The binder covers a patch of a DUF6968 domain-containing protein from Streptomyces, made up of one face of a helix, a neighbouring strand and nearby loops.

Target sequence: MKNHAVIATRRLEAVARDGATFPVTLQLGAPYPDPDPAGDWICPCRLDGLSETTYEIHGVDGIQALALAADVLGSRLTEAAQDRGLTFTWGGESGLSASEVLLRPHTAGR

Starting binder, a nanobody (VHH): EVQLVESGGGLVQPGGSLRLSCAASGRTYELYAMGWFRQAPGQEREFVALIRLRSGSTDYSDSAKGRFTISRDNAKNTVYLQMNSLKPEDTGVYFCAAMLTKSLDDAYWGQGTQVTVSS

Predicted starting complex, target first:
């Protein structure tokens, strides 16, 4: 993360349909105020191993930006699972969904 | 994860007005901004207007300033483009964009709505 401290990480293993594995590192950076005069805060996040993009996620304050950035990490894992046929392991637990791997709790829907 | 439905395009005489609508659905709470771009036949897609969803602040292209107004209905995740004093040069396909960040690389795009300004 350029110019921003990483404040949290999680290392996962991605498992492809053919059984090949590769590391995926989730990163959250420290929220910071948007330098544009808008009152937004920005939380940077990355999925190293899935994308070279640093996502700069906006919120009304640092807590919201952080929470939304964590949600974006989950959304991108779900997209990768669907589009590339990946599953994930964390701490020896395999077959984790995106809702199981990060700060967004699994919400029992009706 | 975001779907956009545009409406409000049509045929109008020079000097007339149109109001475009773009309704966003899906994971809209993550969005940074929504906006409008247009593409005339044989030309590149060009910026028209945007509204930032947190602050409500807006930006306009030089050709839109003073004639077009972007606005939003927070309750419906809908943005509008009020286009006044339309000119033949405003003719084109108008695309709604939903921007996850300041970068367009991860933006969601609508299908576009045709605006034709002619006598």

All structures and binding outcomes here are computed predictions, not assay measurements. Numbering runs sequentially along each chain rather than by an antibody scheme. Each variant is compared with its parent, the best design so far. The first parent is the starting nanobody, which the model cannot place reliably on the target.

## Variant 1

What happens with R54S, which swaps a CDR2 arginine for a small polar residue?

Prediction: The variant binds more weakly in the model. Neither it nor the parent docks reliably, so contacts cannot explain the difference.

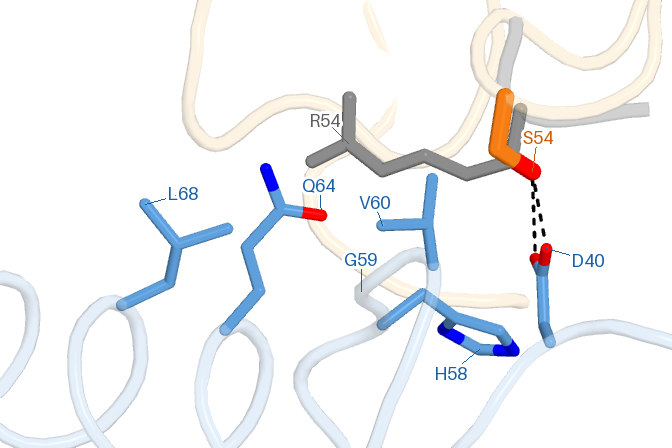
R54S near target D40, H58 and V60, with the old side chain gray, the new one orange and target residues blue. Only one of the repeated predictions is pictured each time, with dashes for its possible hydrogen bonds; a bond that most other predictions lack is treated as absent in the text.

## Variant 2

How does Y32S/S55T/L100G/K102S, spanning all three CDRs, fare?

Prediction: Computed binding goes down. Three large side chains shrink, but with the placement still uncertain, no particular mutation can be blamed.

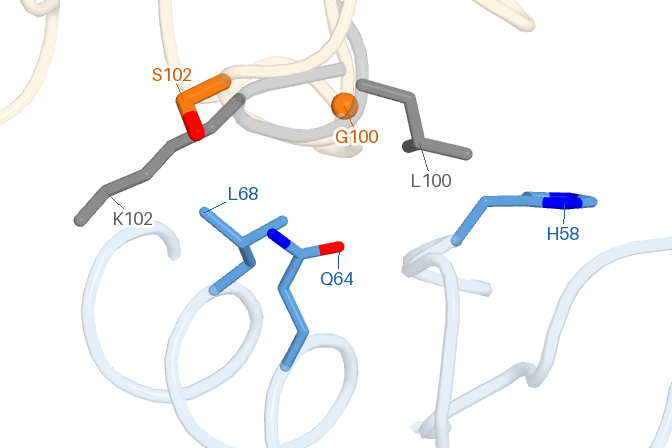
L100G and K102S near target H58, Q64 and L68, with the old binder laid onto the new pose.

## Variant 3

What is the effect of R27D/Y29L/L100F/K102N in CDR1 and CDR3?

Prediction: This is a poorer predicted binder. Losing positive charge may be unhelpful against an acidic patch, but there is no trustworthy pose to check.

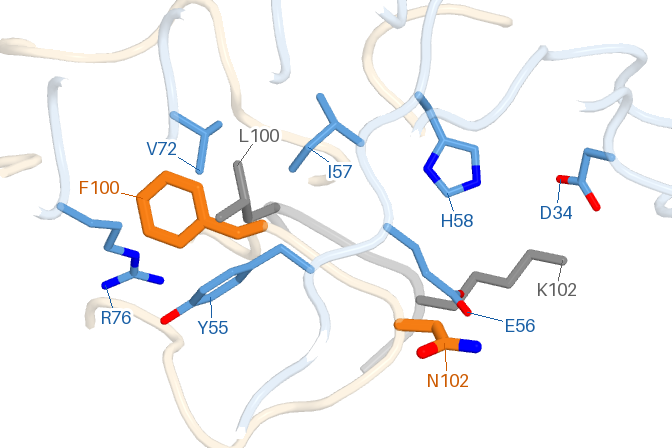
L100F and K102N near target D34, Y55, H58 and V72.

## Variant 4

What does S55R in CDR2 do?

Prediction: The variant is predicted to bind far more tightly and becomes the parent. The nanobody now settles into a defined pose. Its R55 forms a salt bridge with target D40, and both packs against G39 and V60 and hydrogen-bonds to their backbone. Arginine's reach and charge probably anchor CDR2 where serine cannot.

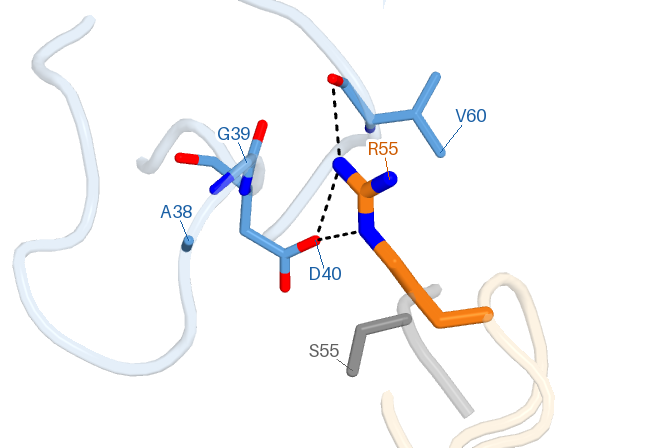
S55R beside target G39, D40 and V60.

## Variant 5

How does the CDR1 charge reversal E30R fare?

Prediction: Predicted affinity is essentially unchanged, and the parent stays. Binder E30 sits near the like charge of target D71, whereas arginine forms a salt bridge with it and keeps the V72 and S75 contacts. Binder L100 loses its packing on target Y55, which may offset the better charge match.

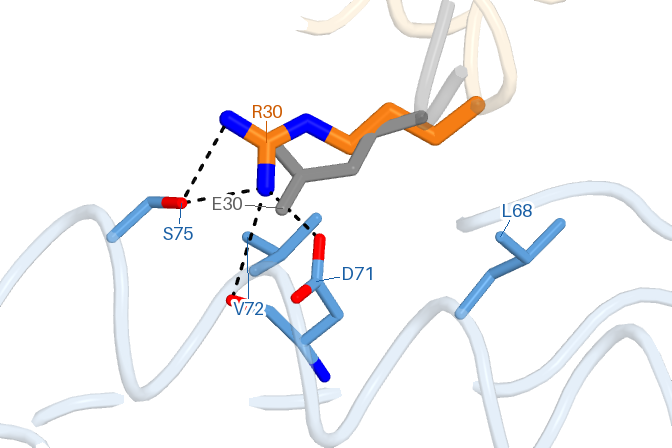
E30R beside target D71, V72 and S75.

## Variant 6

What follows from T101S, which removes a methyl group in CDR3?

Prediction: The modelled interaction gets weaker. Threonine rests against target E56, while serine only grazes E56 and H58, and binder L100 slips off target Y55. In this parent, the methyl may help seat CDR3 along the strand.

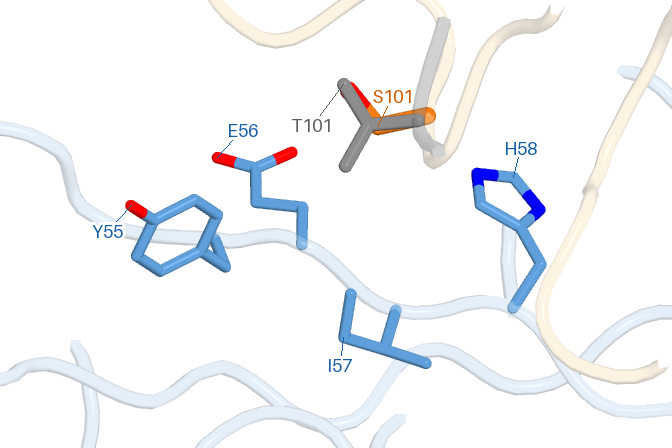
T101S beside target E56 and H58.

## Variant 7

What does Y29W, a larger aromatic in CDR1, do?

Prediction: Computed binding holds about level, so the parent stays. Tyrosine packs against target L68 and D71; tryptophan gives that up for a hydrogen bond to D71, apparently an even trade.

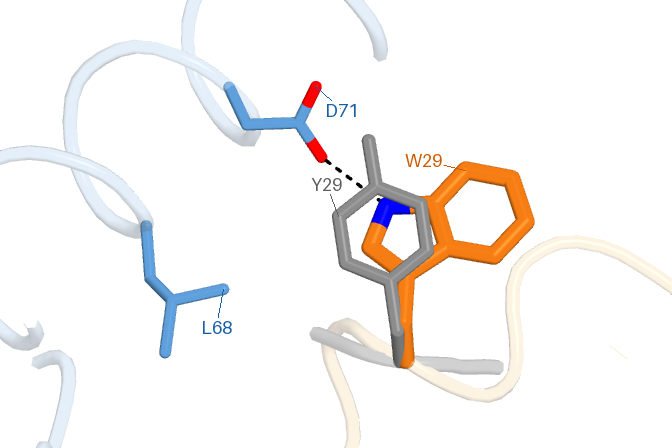
Y29W beside target L68 and D71.

## Variant 8

How does R55M, a long but uncharged replacement in CDR2, fare?

Prediction: Predicted affinity is much lower. Methionine touches target D40, but the salt bridge and the contacts with G39 and V60 disappear. Length alone seems insufficient without arginine's charged, hydrogen-bonding tip.

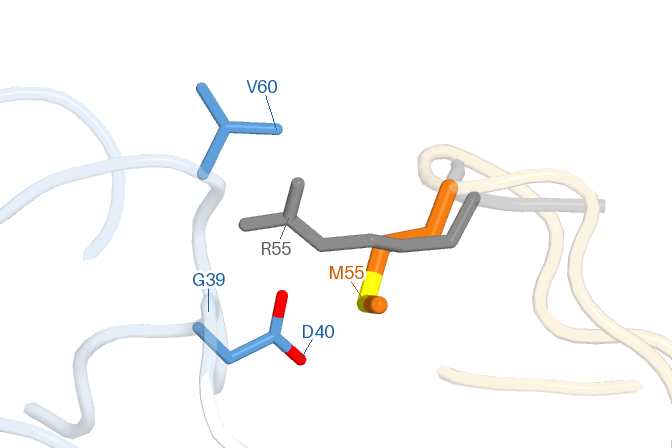
R55M beside target G39, D40 and V60.

## Variant 9

What happens with R27I in CDR1?

Prediction: Computed binding goes down sharply. The parent's R27 merely packs against target S75, yet with isoleucine the whole pose becomes uncertain. That modest contact hardly explains the drop, though positive charge near the helix's acidic residues may matter.

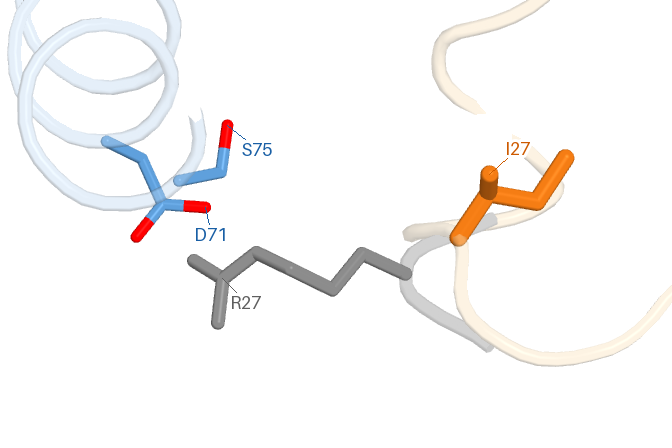
R27I near target D71 and S75, with the variant laid onto the earlier design's pose.

## Variant 10

What is the effect of E30Y/A33F/M99P/L100F in CDR1 and CDR3?

Prediction: The variant is predicted to bind more weakly. Binder Y30 exchanges target D71 for L68, and F100 exchanges target I57 for R76, while binder positions 33 and 99 make no lasting contact. CDR2 gains salt bridges to target D36 and D40 but loses backbone hydrogen bonds to G39 and H58. The new bulk or the proline might reshape the loops, but no cause is isolated.

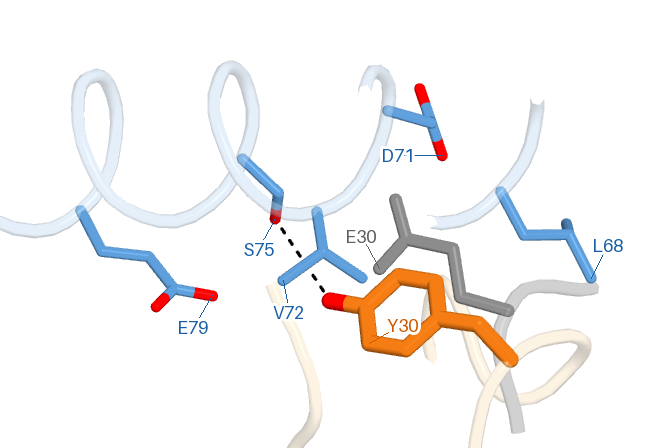
E30Y beside target L68, V72 and S75.

## Variant 11

How does Y108K at the end of CDR3 fare?

Prediction: The modelled interaction is about as strong as before, and the parent stays. Tyrosine's hydrogen bond to target E79 is lost, and lysine lies near the like charge of target R76. New packing by binder R52 and R54 may compensate, although R55 leaves target V60.

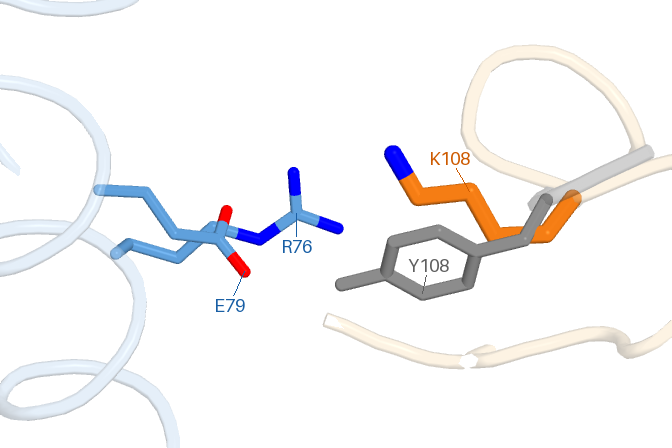
Y108K beside target R76 and E79.

## Variant 12

What does R27L/Y29F/R54N/L100I do across the three CDRs?

Prediction: It is a far poorer predicted binder. All four original residues touch the target, with R54 hydrogen-bonding to the backbone of target H58, and the variant has no dependable pose. The hydrophobic residue at binder position 27 recalls R27I, but any of the mutations could contribute.

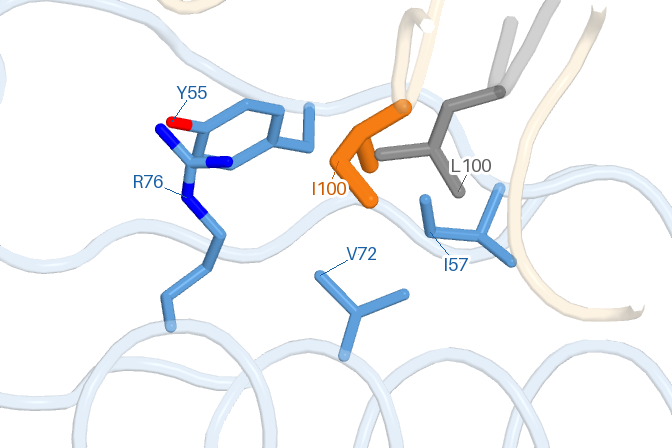
L100I near target Y55, I57, V72 and R76.

## Variant 13

What follows from R27K/E30Q/T101S/D106V in CDR1 and CDR3?

Prediction: Predicted affinity is higher, and this becomes the parent. Binder K27 forms a salt bridge with target D71, while Q30 replaces a like-charge encounter with a hydrogen bond to that aspartate. S101 keeps its packing on target E56 this time, and V106 gives up D106's contact with target Y55.

Elsewhere, binder E1 gains contacts with target T78 and E79, and R54 pairs with target D40, though R55 leaves G39. Better chemistry around D71 is a plausible reason for the gain, but no mutation can be credited alone.

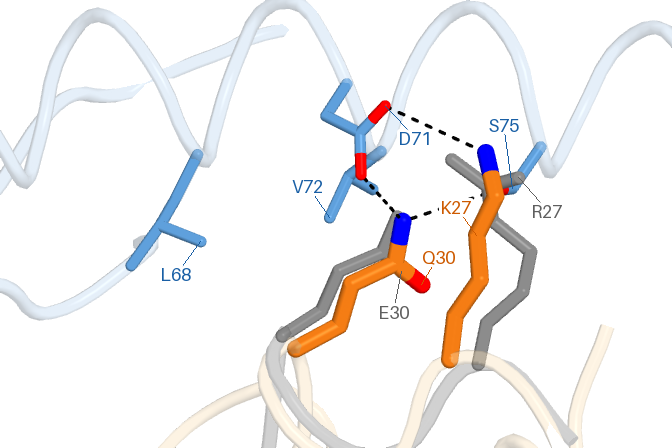
E30Q and R27K beside target D71, V72 and S75.

## Variant 14

How does L100F in CDR3 fare by itself?

Prediction: Computed binding goes up, making this the new parent. Leucine packs against target Y55 and V72; phenylalanine also reaches I57 and R76. The ring probably fills the space between strand and helix better, outweighing the loss of binder R54's salt bridge to target D40. Its benefit may have been masked by other mutations in variants 3 and 10.

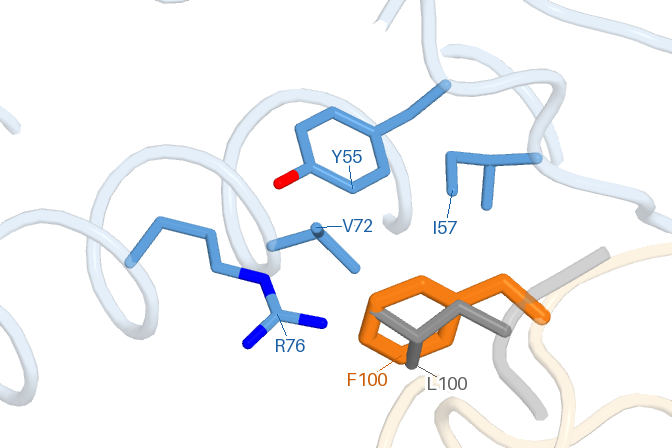
L100F beside target Y55, I57, V72 and R76.

## Variant 15

What does T28I in CDR1 do?

Prediction: Predicted affinity hardly moves, and the parent stays. Neither side chain makes lasting contact with the target, so the added hydrophobic surface presumably has nothing to pack against.

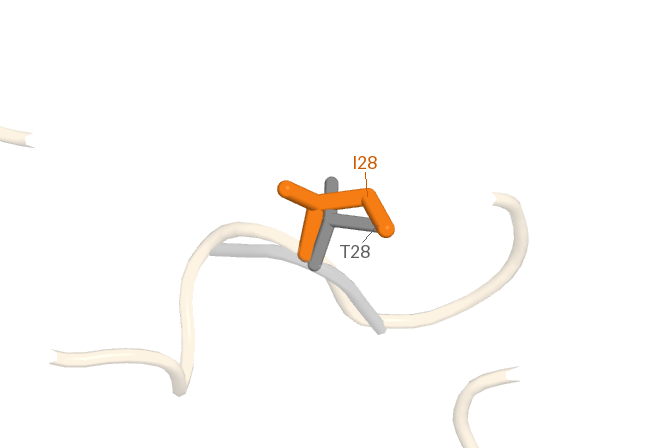
T28I, with no target residue close enough to be drawn.

## Variant 16

What happens with S57H in CDR2?

Prediction: The variant is predicted to bind about as tightly as the parent, which stays. Neither residue engages the target steadily. Binder R54 trades its backbone hydrogen bond with target H58 for a D40 salt bridge and V60 packing, with no evident net benefit.

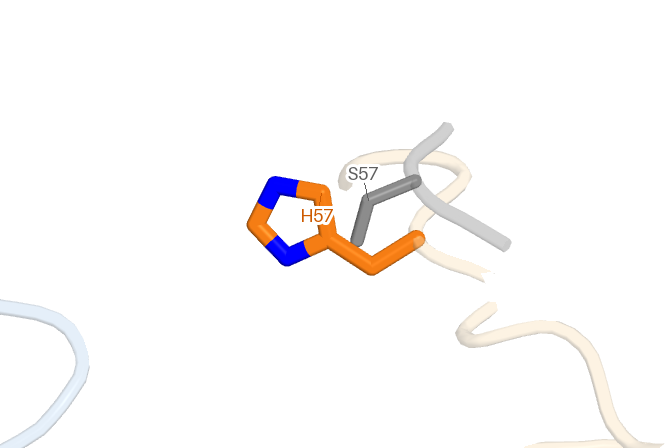
S57H, with no target residue near enough to be shown.

## Variant 17

How does K27R/F100L/V106D/A107T in CDR1 and CDR3 fare?

Prediction: The modelled interaction gets weaker. Binder R27 keeps the salt bridge to target D71 and D106 regains target Y55, but L100 retains only V72 of the ring's partners. T107 loses alanine's faint contact with target R76, and binder E1 loses packing on the helix. Removing phenylalanine probably contributes, given variant 14, though it is not isolated here.

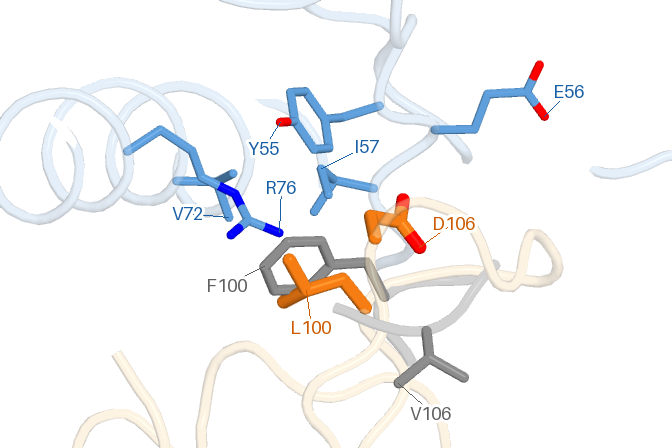
F100L and V106D beside target Y55, I57, V72 and R76.

## What the predictions favor

The best design overall is variant 14, carrying R27K/E30Q/S55R/L100F/T101S/D106V. It has a confidently modelled interface and is predicted to bind far more tightly than the start.

Final sequence: EVQLVESGGGLVQPGGSLRLSCAASGKTYQLYAMGWFRQAPGQEREFVALIRLRRGSTDYSDSAKGRFTISRDNAKNTVYLQMNSLKPEDTGVYFCAAMFSKSLDVAYWGQGTQVTVSS

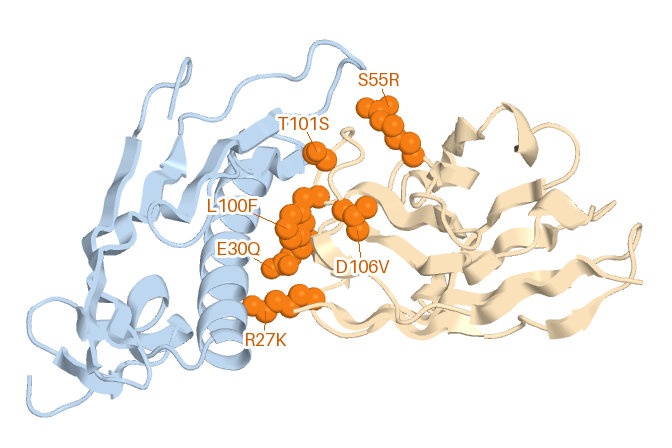
The whole final complex, with the target pale blue, the binder pale orange and side chains that differ from the start as orange spheres.

The predictions most clearly favor arginine at binder position 55, which in the final design pairs with target D40, packs on P37 and hydrogen-bonds to the backbone of A38. They also favor phenylalanine at binder position 100, lying against target Y55, I57, V72 and R76.

Around target D71, the favored set is a positive residue at binder position 27, an aromatic at 29 and a hydrogen-bonding side chain such as glutamine at 30, although K27 and Q30 arrive only as part of a group. Binder K102 pairs with target D34, R54 bonds to the H58 backbone, and E1 and Y108 meet the helix at E79, but the importance of these contacts is less established.

The predictions argue against an uncharged residue at binder position 55 or a hydrophobic one at 27, and show no gain from added bulk at 28 or 57, which make no steady contact with the target.